# Side-chain replacements in a nanobody against an SMI1/KNR4 family protein

The target is an SMI1/KNR4 family protein from Micromonospora.

Target sequence: MAASSVPLTTVLPVTDDRRALPPALSEAHEVGFDYRDGAGVDFEPYPDFLDAGETAEWWRAWTGNAELDGSEFRVFGQDGTGGLAAFWLVRDGEPIERQPVVFLGSEGEMGVVAQNLWAYLWLLADGFGPWEATAYPDHEHEPRMDGRLTEIAERWAPSQRRSASEVIAAAREEFPGFEELIDSMCR

Starting nanobody, numbered sequentially rather than by an antibody scheme: QVQLQESGGGLVQAGGSLRLSCAASGSISSFAAVGWYRQAPGKLRELVAAILKSGSTIYADSVKGRFTISRDNAKNTVYLQMNSLKAEDTAVYYCNALVYTSELNGEYWGQGTQVTVSS

Predicted starting complex, target first:
Amino acid sequence: MAASSVPLTTVLPVTDDRRALPPALSEAHEVGFDYRDGAGVDFEPYPDFLDAGETAEWWRAWTGNAELDGSEFRVFGQDGTGGLAAFWLVRDGEPIERQPVVFLGSEGEMGVVAQNLWAYLWLLADGFGPWEATAYPDHEHEPRMDGRLTEIAERWAPSQRRSASEVIAAAREEFPGFEELIDSMCR
Amino acid sequence: QVQLQESGGGLVQAGGSLRLSCAASGSISSFAAVGWYRQAPGKLRELVAAILKSGSTIYADSVKGRFTISRDNAKNTVYLQMNSLKAEDTAVYYCNALVYTSELNGEYWGQGTQVTVSS
Repeated sequence: MAASSVPLTTVLPVTDDRRALPPALSEAHEVGFDYRDGAGVDFEPYPDFLDAGETAEWWRAWTGNAELDGSEFRVFGQDGTGGLAAFWLVRDGEPIERQPVVFLGSEGEMGVVAQNLWAYLWLLADGFGPWEATAYPDHEHEPRMDGRLTEIAERWAPSQRRSASEVIAAAREEFPGFEELIDSMCR
Repeated sequence: QVQLQESGGGLVQAGGSLRLSCAASGSISSFAAVGWYRQAPGKLRELVAAILKSGSTIYADSVKGRFTISRDNAKNTVYLQMNSLKAEDTAVYYCNALVYTSELNGEYWGQGTQVTVSS
């Protein structure tokens, strides 16, 4: 059998009502992240995306804007202070794996941290979580490559290997208007 | 590349209304955001209103309740209905779009249309 063949359900977008994460992201989340007393990665992954109600509550609180529902985001985890990481569904018609990953911090820090899921996997493999990527290079961070996350990134994104600094720079270059757009939503 | 063409500016008495239009050369339903900025002489350009890809709308506090942004996806046109105009609304109004598709990536601006509110 093509045991390596991908079942149809594996390639379908995970934007259905069940809020299931993409399989590659679920695998990375099961590895976990090592805080290392602040020198590592401070990230608590979720098993599923937040639902629409939870997303709307978060986005209204974060922006102070009751007219928004946050439907452009699919939230999949948080840092230790309650900042959230999400896909930003900004590319029309594209599956969720091709949407950029963003971080929206509890103190107003924010950024696009990866151009898509594949870049995000290599960011994680290089020892950066969403907050650490947003804070780069202005935060003292001791990244450590993770062999388990590297194996996952090599399986799902073999042609996409890039250093964390390259991932971060590319994301910022592609989406230079992100922060201004988010600020315009706030009350 | 996206082209944006504003129209509908002009001179109006305080308390009056104007409707601005912005015609886009691309499909506005695919834009991450599209809307209006304004710039008065000697002031910084500021956001007035925007429509997000989701359909959600954003307004500056100074115009909330008086201005309404809308879009017609079939005509690729964004509108700004400006009611209860004040002298402080006098500015050049610019259409702006943020586009992040597989083929187009960037921020695009129109040439601007003058709105003058006389007292």

All structures and outcomes here are computed, so every statement about binding is a prediction, not a measurement.

## Step 1: Y59E/N105L

In the Y59E/N105L variant, predicted recognition of the target is poorer than in the starting design, which remains the current lead. Binder Y59, in CDR2, has no stable contact to lose. N105, in CDR3, rests against target E174 and hydrogen bonds to its backbone. A leucine side chain cannot form that bond, and the variant has no reliably modelled position on the target. Losing the bond is a plausible cause, but the new charge at 59 may also matter.

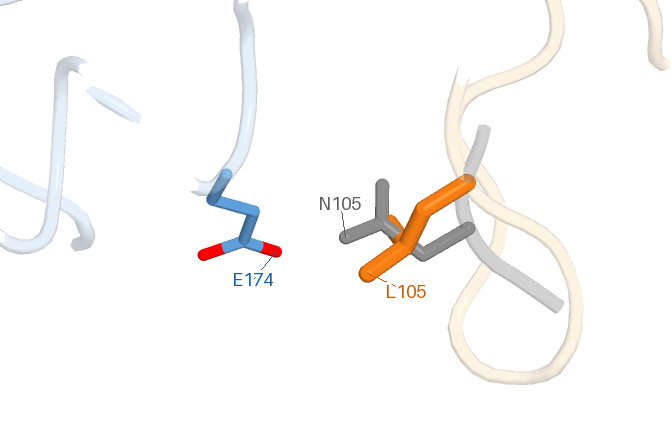
N105L beside target E174, with the old side chain gray, the new one orange and the target's residues blue. Here and below, any dashes link polar atoms that lie close in one sampled model; the description keeps to bonds found in a majority of the models.

## Step 2: S54Q/Y100V

The predicted consequence of S54Q/Y100V for complex formation is a loss, and the pair is dropped. Binder S54, in CDR2, only grazes target S71, whereas Y100, in CDR3, lies against target W88, V90 and F175. Those hydrophobic side chains suit a broad aromatic ring. Valine is hydrophobic too, but probably too short to cover them. The variant cannot be placed with confidence, and the share due to the longer glutamine at 54 is unknown.

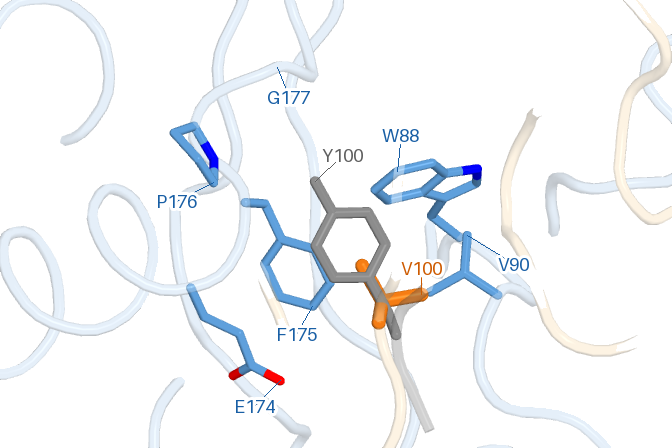
Y100V among target W88, V90, F175 and their neighbours.

## Step 3: K53E/Y100E

Adding K53E/Y100E to the binder should make binding weaker, so the current lead stands. Binder K53, in CDR2, forms a salt bridge with target D92, and glutamate would turn that attraction into repulsion. The other replacement offers a carboxylate to the hydrophobic patch of target W88, V90 and F175, where shedding water is costly. Either could explain why no dependable complex emerges.

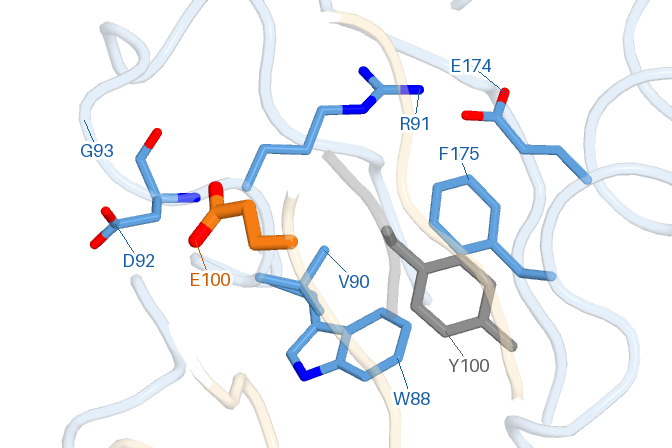
Y100E laid onto the earlier design's pose, with target W88, V90, D92 and F175 among the residues drawn.

## Step 4: I58F

Once I58F is introduced, the modelled interaction with the target weakens, and isoleucine is retained. Binder I58, in CDR2, sits against S184 and M185 on a target helix. With phenylalanine, the binder's placement becomes uncertain. This is a single replacement, so the effect belongs to position 58. Both side chains are hydrophobic, which suggests a problem of shape: a larger, rigid ring may not fit where the branched chain does.

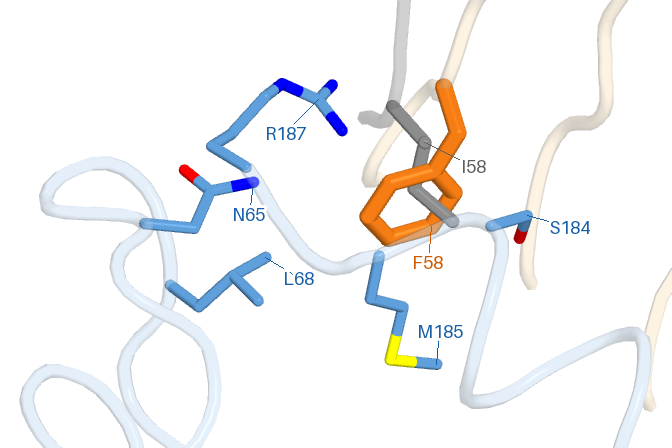
I58F near target L68, S184, M185 and R187.

## Step 5: S56T/Y100S

The S56T/Y100S form of the binder is predicted to grip the target less tightly and is set aside. Binder S56, in CDR2, only brushes target L68 and D69, and threonine adds just a methyl group. Serine at 100 keeps a hydroxyl but removes the whole ring that meets target W88, V90 and F175. No convincing arrangement is found. The missing ring is the likelier cause, though the pair does not isolate it.

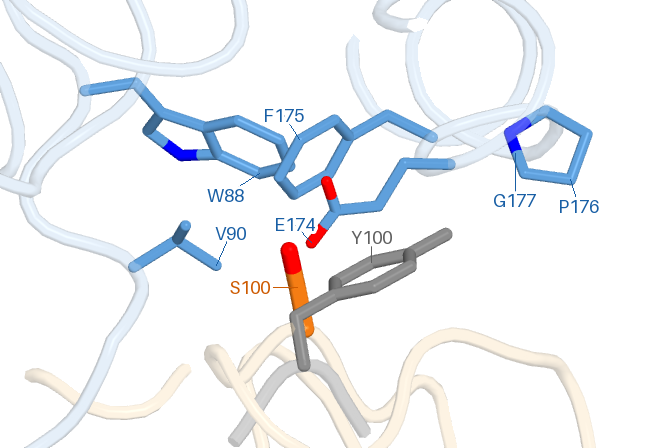
Y100S superimposed on the earlier design's pose, with target W88, V90 and F175.

## Step 6: V34I/E107V

In the V34I/E107V variant, predicted recognition of the target is greatly improved, and it becomes the current lead. Binder position 34, in CDR1, makes no lasting target contact with either side chain. In CDR3, E107 has none either, but V107 settles against target P176. A small hydrophobic side chain suits a proline ring, and removing a negative charge may help on a surface rich in acidic residues.

Two salt bridges also appear from the binder's framework, D61 to target R187 and K64 to target E67, suggesting that the whole nanobody seats differently. Valine supplies the visible new contact, but I34 could contribute through the nanobody's core, so the credit stays with the pair.

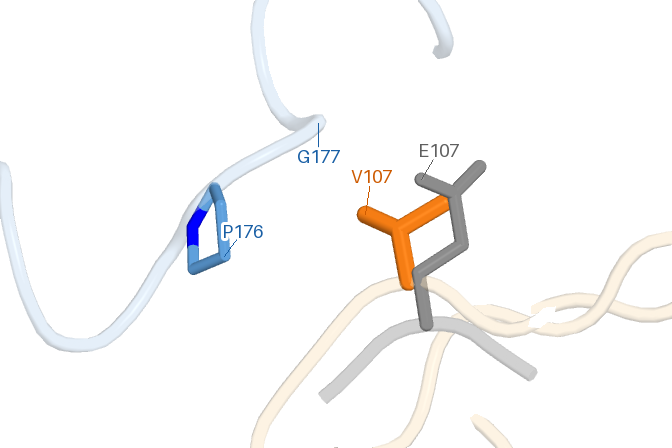
E107V beside target P176 and G177.

## Step 7: L98M/Y100F

For L98M/Y100F, the expected effect on complex formation is a loss, and neither CDR3 replacement is kept. In the current lead, binder L98 touches target G177 and L181, while M98 keeps only L181. Binder Y100 now also hydrogen bonds to the backbone of target P176. F100 still meets target W88, V90 and F175 but, lacking the hydroxyl, loses that bond. The ring appears sufficient to preserve the binding arrangement, and either lost contact could account for the decline.

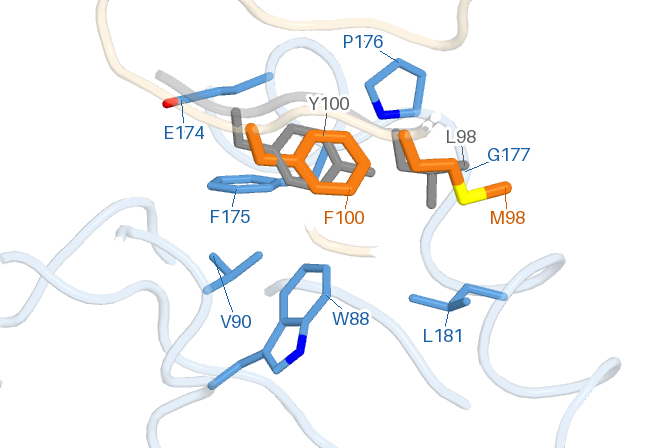
L98M/Y100F with target W88, V90, F175, P176, G177 and L181.

## Step 8: N105F/G106A

Adding N105F/G106A should make binding much weaker, and the current lead is unchanged. In CDR3, binder N105 lies against target E174, and G106 just skims target P176. Phenylalanine brings a bulky nonpolar ring to an acidic neighbour, while alanine restricts the backbone freedom that glycine allows. Either might distort the loop, and the variant has no trustworthy position on the target.

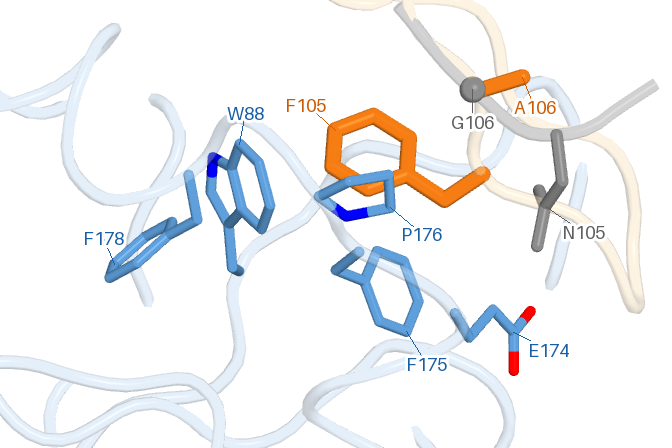
N105F/G106A laid onto the earlier design's pose, near target E174, F175 and P176.

## Step 9: Y100R/N105H

Once Y100R/N105H is introduced, the predicted interaction weakens sharply, and the pair is discarded. Arginine puts a flexible, charged side chain where binder Y100 covers target W88, V90 and F175 and bonds to the P176 backbone. Histidine at 105 is polar, but differs in size and geometry from the asparagine beside target E174. The complex cannot be modelled reliably. Length alone seems no substitute for the ring at 100, although histidine may share the blame.

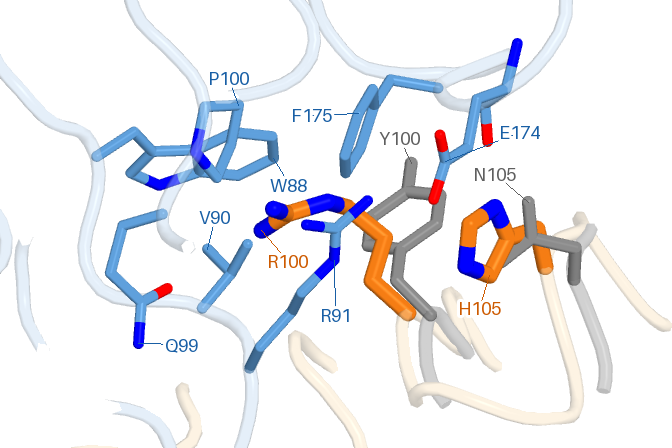
Y100R/N105H overlaid on the earlier design's pose, with target W88, V90, R91, E174 and F175.

## Step 10: Y100P/V107S

The Y100P/V107S form is expected to grip the target far less tightly and is not carried forward. Proline removes the aromatic ring and hydroxyl of binder Y100 and constrains the CDR3 backbone. Serine puts a small polar group in place of the valine. Both binder residues that engage target P176 are thus altered at once, which may be why no secure placement is found.

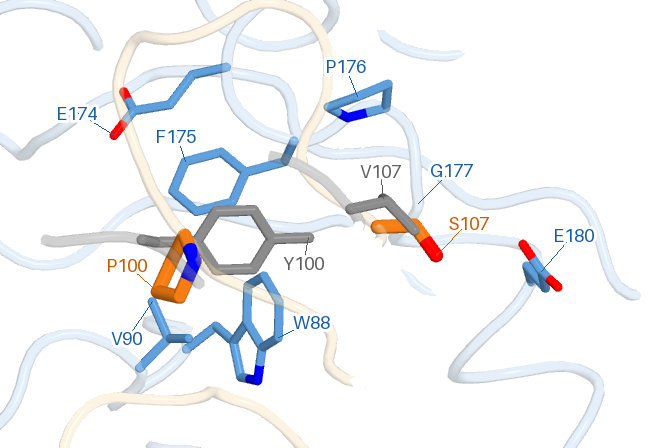
Y100P/V107S with target W88, V90, F175 and P176.

## Step 11: K53I

In the K53I variant, predicted recognition of the target is improved, giving a new current lead. Binder K53 touches target V90 and D92 and forms a salt bridge with the latter. I53 gives up the bridge but stays against both loop residues. Elsewhere, binder Y59 gains a backbone hydrogen bond to target R187.

A salt bridge near solvent can be worth little, because both charges are already well hydrated when apart. Isoleucine probably offers V90 a better hydrophobic partner, with less flexibility to lose on binding.

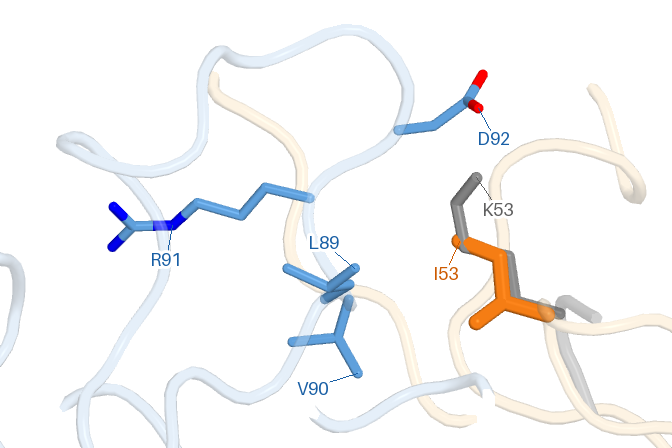
K53I beside target L89, V90, R91 and D92.

## Step 12: L98M/N105R

With L98M/N105R, the modelled result for complex formation is a loss, so both CDR3 positions stay as they were. This time binder M98 keeps both target G177 and L181. R105 exchanges asparagine's hydrogen bond to the target E174 backbone for a salt bridge with that residue, but also comes close to the positive target R91. Binder L52, in CDR2, loses its contact with target L181. Repulsion and the lost contacts may outweigh the new bridge, though methionine's part cannot be separated out.

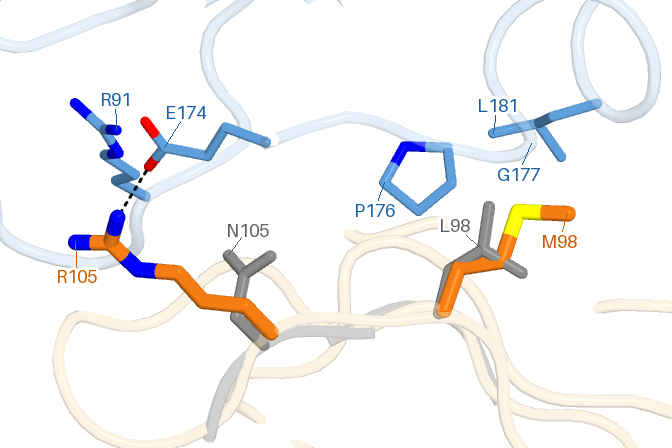
L98M/N105R with target R91, E174, G177 and L181.

## Step 13: A32G/I53Q

Adding A32G/I53Q should make binding far weaker, and the current lead stands. Binder A32, in CDR1, and I53, in CDR2, both touch target V90, with I53 also reaching D92. Glycine removes a methyl group and loosens the backbone, while glutamine introduces a polar amide. The variant's position on the target is unresolved, consistent with V90 losing nonpolar cover from two sides.

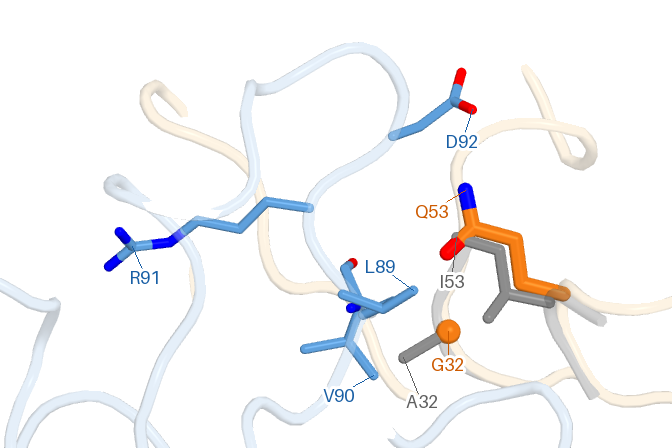
A32G/I53Q placed on the earlier design's pose, beside target V90 and D92.

## Step 14: Y100W

Once Y100W is introduced, the computed interaction weakens, and tyrosine stays. Binder W100 keeps target W88, V90 and F175, adds G177, and hydrogen bonds to the backbone of E174 instead of P176. Its neighbours pay for this: binder L52 loses target L181, L98 loses G177, and N105 loses its own bond to the E174 backbone. The larger ring appears to take over its neighbours' partners and shift the fit. A replacement must be judged across the whole interface.

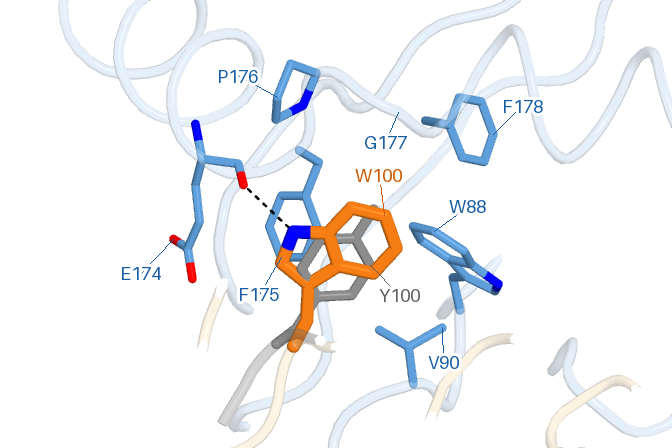
Y100W among target W88, V90, E174, F175, P176 and G177.

## Step 15: T57L/L104S

The T57L/L104S form is predicted to grip the target more tightly and becomes the current lead. Binder position 57, in CDR2, makes only glancing contact with target L68 before and after. Position 104, in CDR3, has no persistent target contact with either side chain. The contacts do not explain this gain. An effect on loop conformation is possible, but neither replacement can be credited alone.

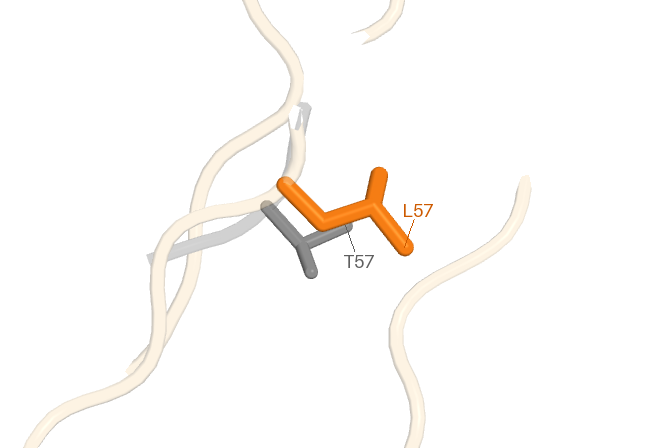
T57L, with no target residue close enough to be drawn.

## Step 16: I34M/Y100F

In the I34M/Y100F variant, predicted recognition of the target is poorer than in the current lead, and the pair is dropped. Binder position 34 still makes no stable target contact. F100 again keeps target W88, V90 and F175 but loses the bond to the P176 backbone. Binder framework residue R45 also loses a salt bridge with target E180, and L52 loses target L181. Phenylalanine has now accompanied a decline with two different partners, which suggests, without proving, that the hydroxyl matters.

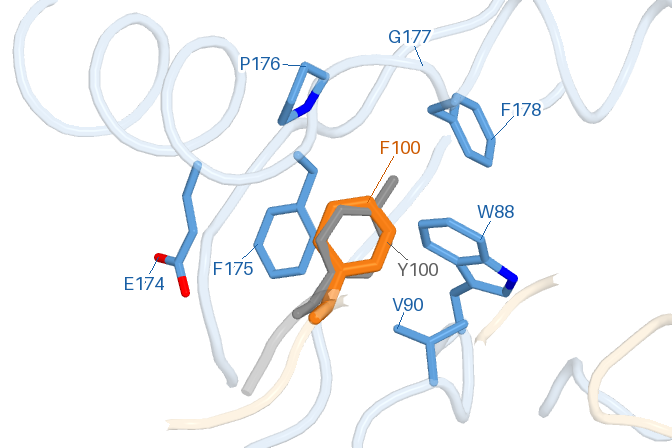
Y100F with target W88, V90, F175 and P176.

## What the target asks of a binder

The best design is the lead from step 15, carrying V34I/K53I/T57L/L104S/E107V. It is predicted to bind far better than the starting nanobody, with a confidently modelled interface.

Final sequence: QVQLQESGGGLVQAGGSLRLSCAASGSISSFAAIGWYRQAPGKLRELVAAILISGSLIYADSVKGRFTISRDNAKNTVYLQMNSLKAEDTAVYYCNALVYTSESNGVYWGQGTQVTVSS

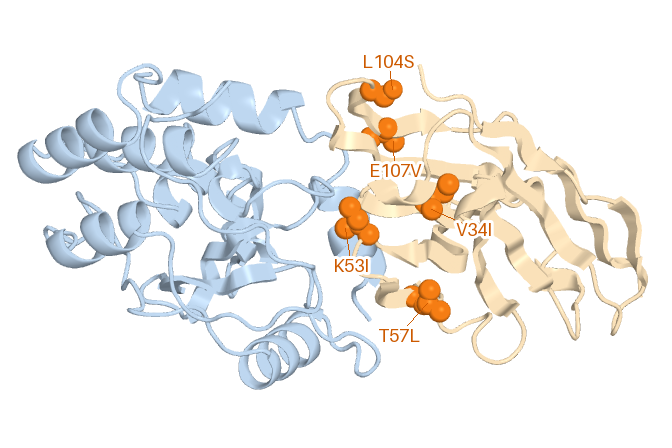
The whole final complex, with the target pale blue, the binder pale orange and the side chains that differ from the start as orange spheres.

The predictions favor tyrosine at binder position 100, with its ring against target W88, V90 and F175 and a hydrogen bond to the P176 backbone. Phenylalanine and tryptophan preserve the arrangement in variants that fare worse. Every nonaromatic replacement tried there, always alongside a second change, leaves the complex uncertain.

Around that anchor, they favor compact nonpolar side chains on the binder: A32 and I53 against target V90, V107 against P176, and L52, I58 and L98 along the helix bearing L181 and M185. Binder N105 supplies a hydrogen bond to the target E174 backbone. The binder's framework adds salt bridges from R45, D61 and K64 to target E180, R187 and E67, respectively, though none is tested directly. Binder I34, L57 and S104 belong to improved designs, but their individual roles are unknown.

The predictions argue against larger rings at binder positions 58 and 100, against stripping nonpolar cover from target V90, and against valuing a salt bridge for its own sake at 53 or 105. They favor side chains that fit their own patch while leaving neighbouring contacts intact.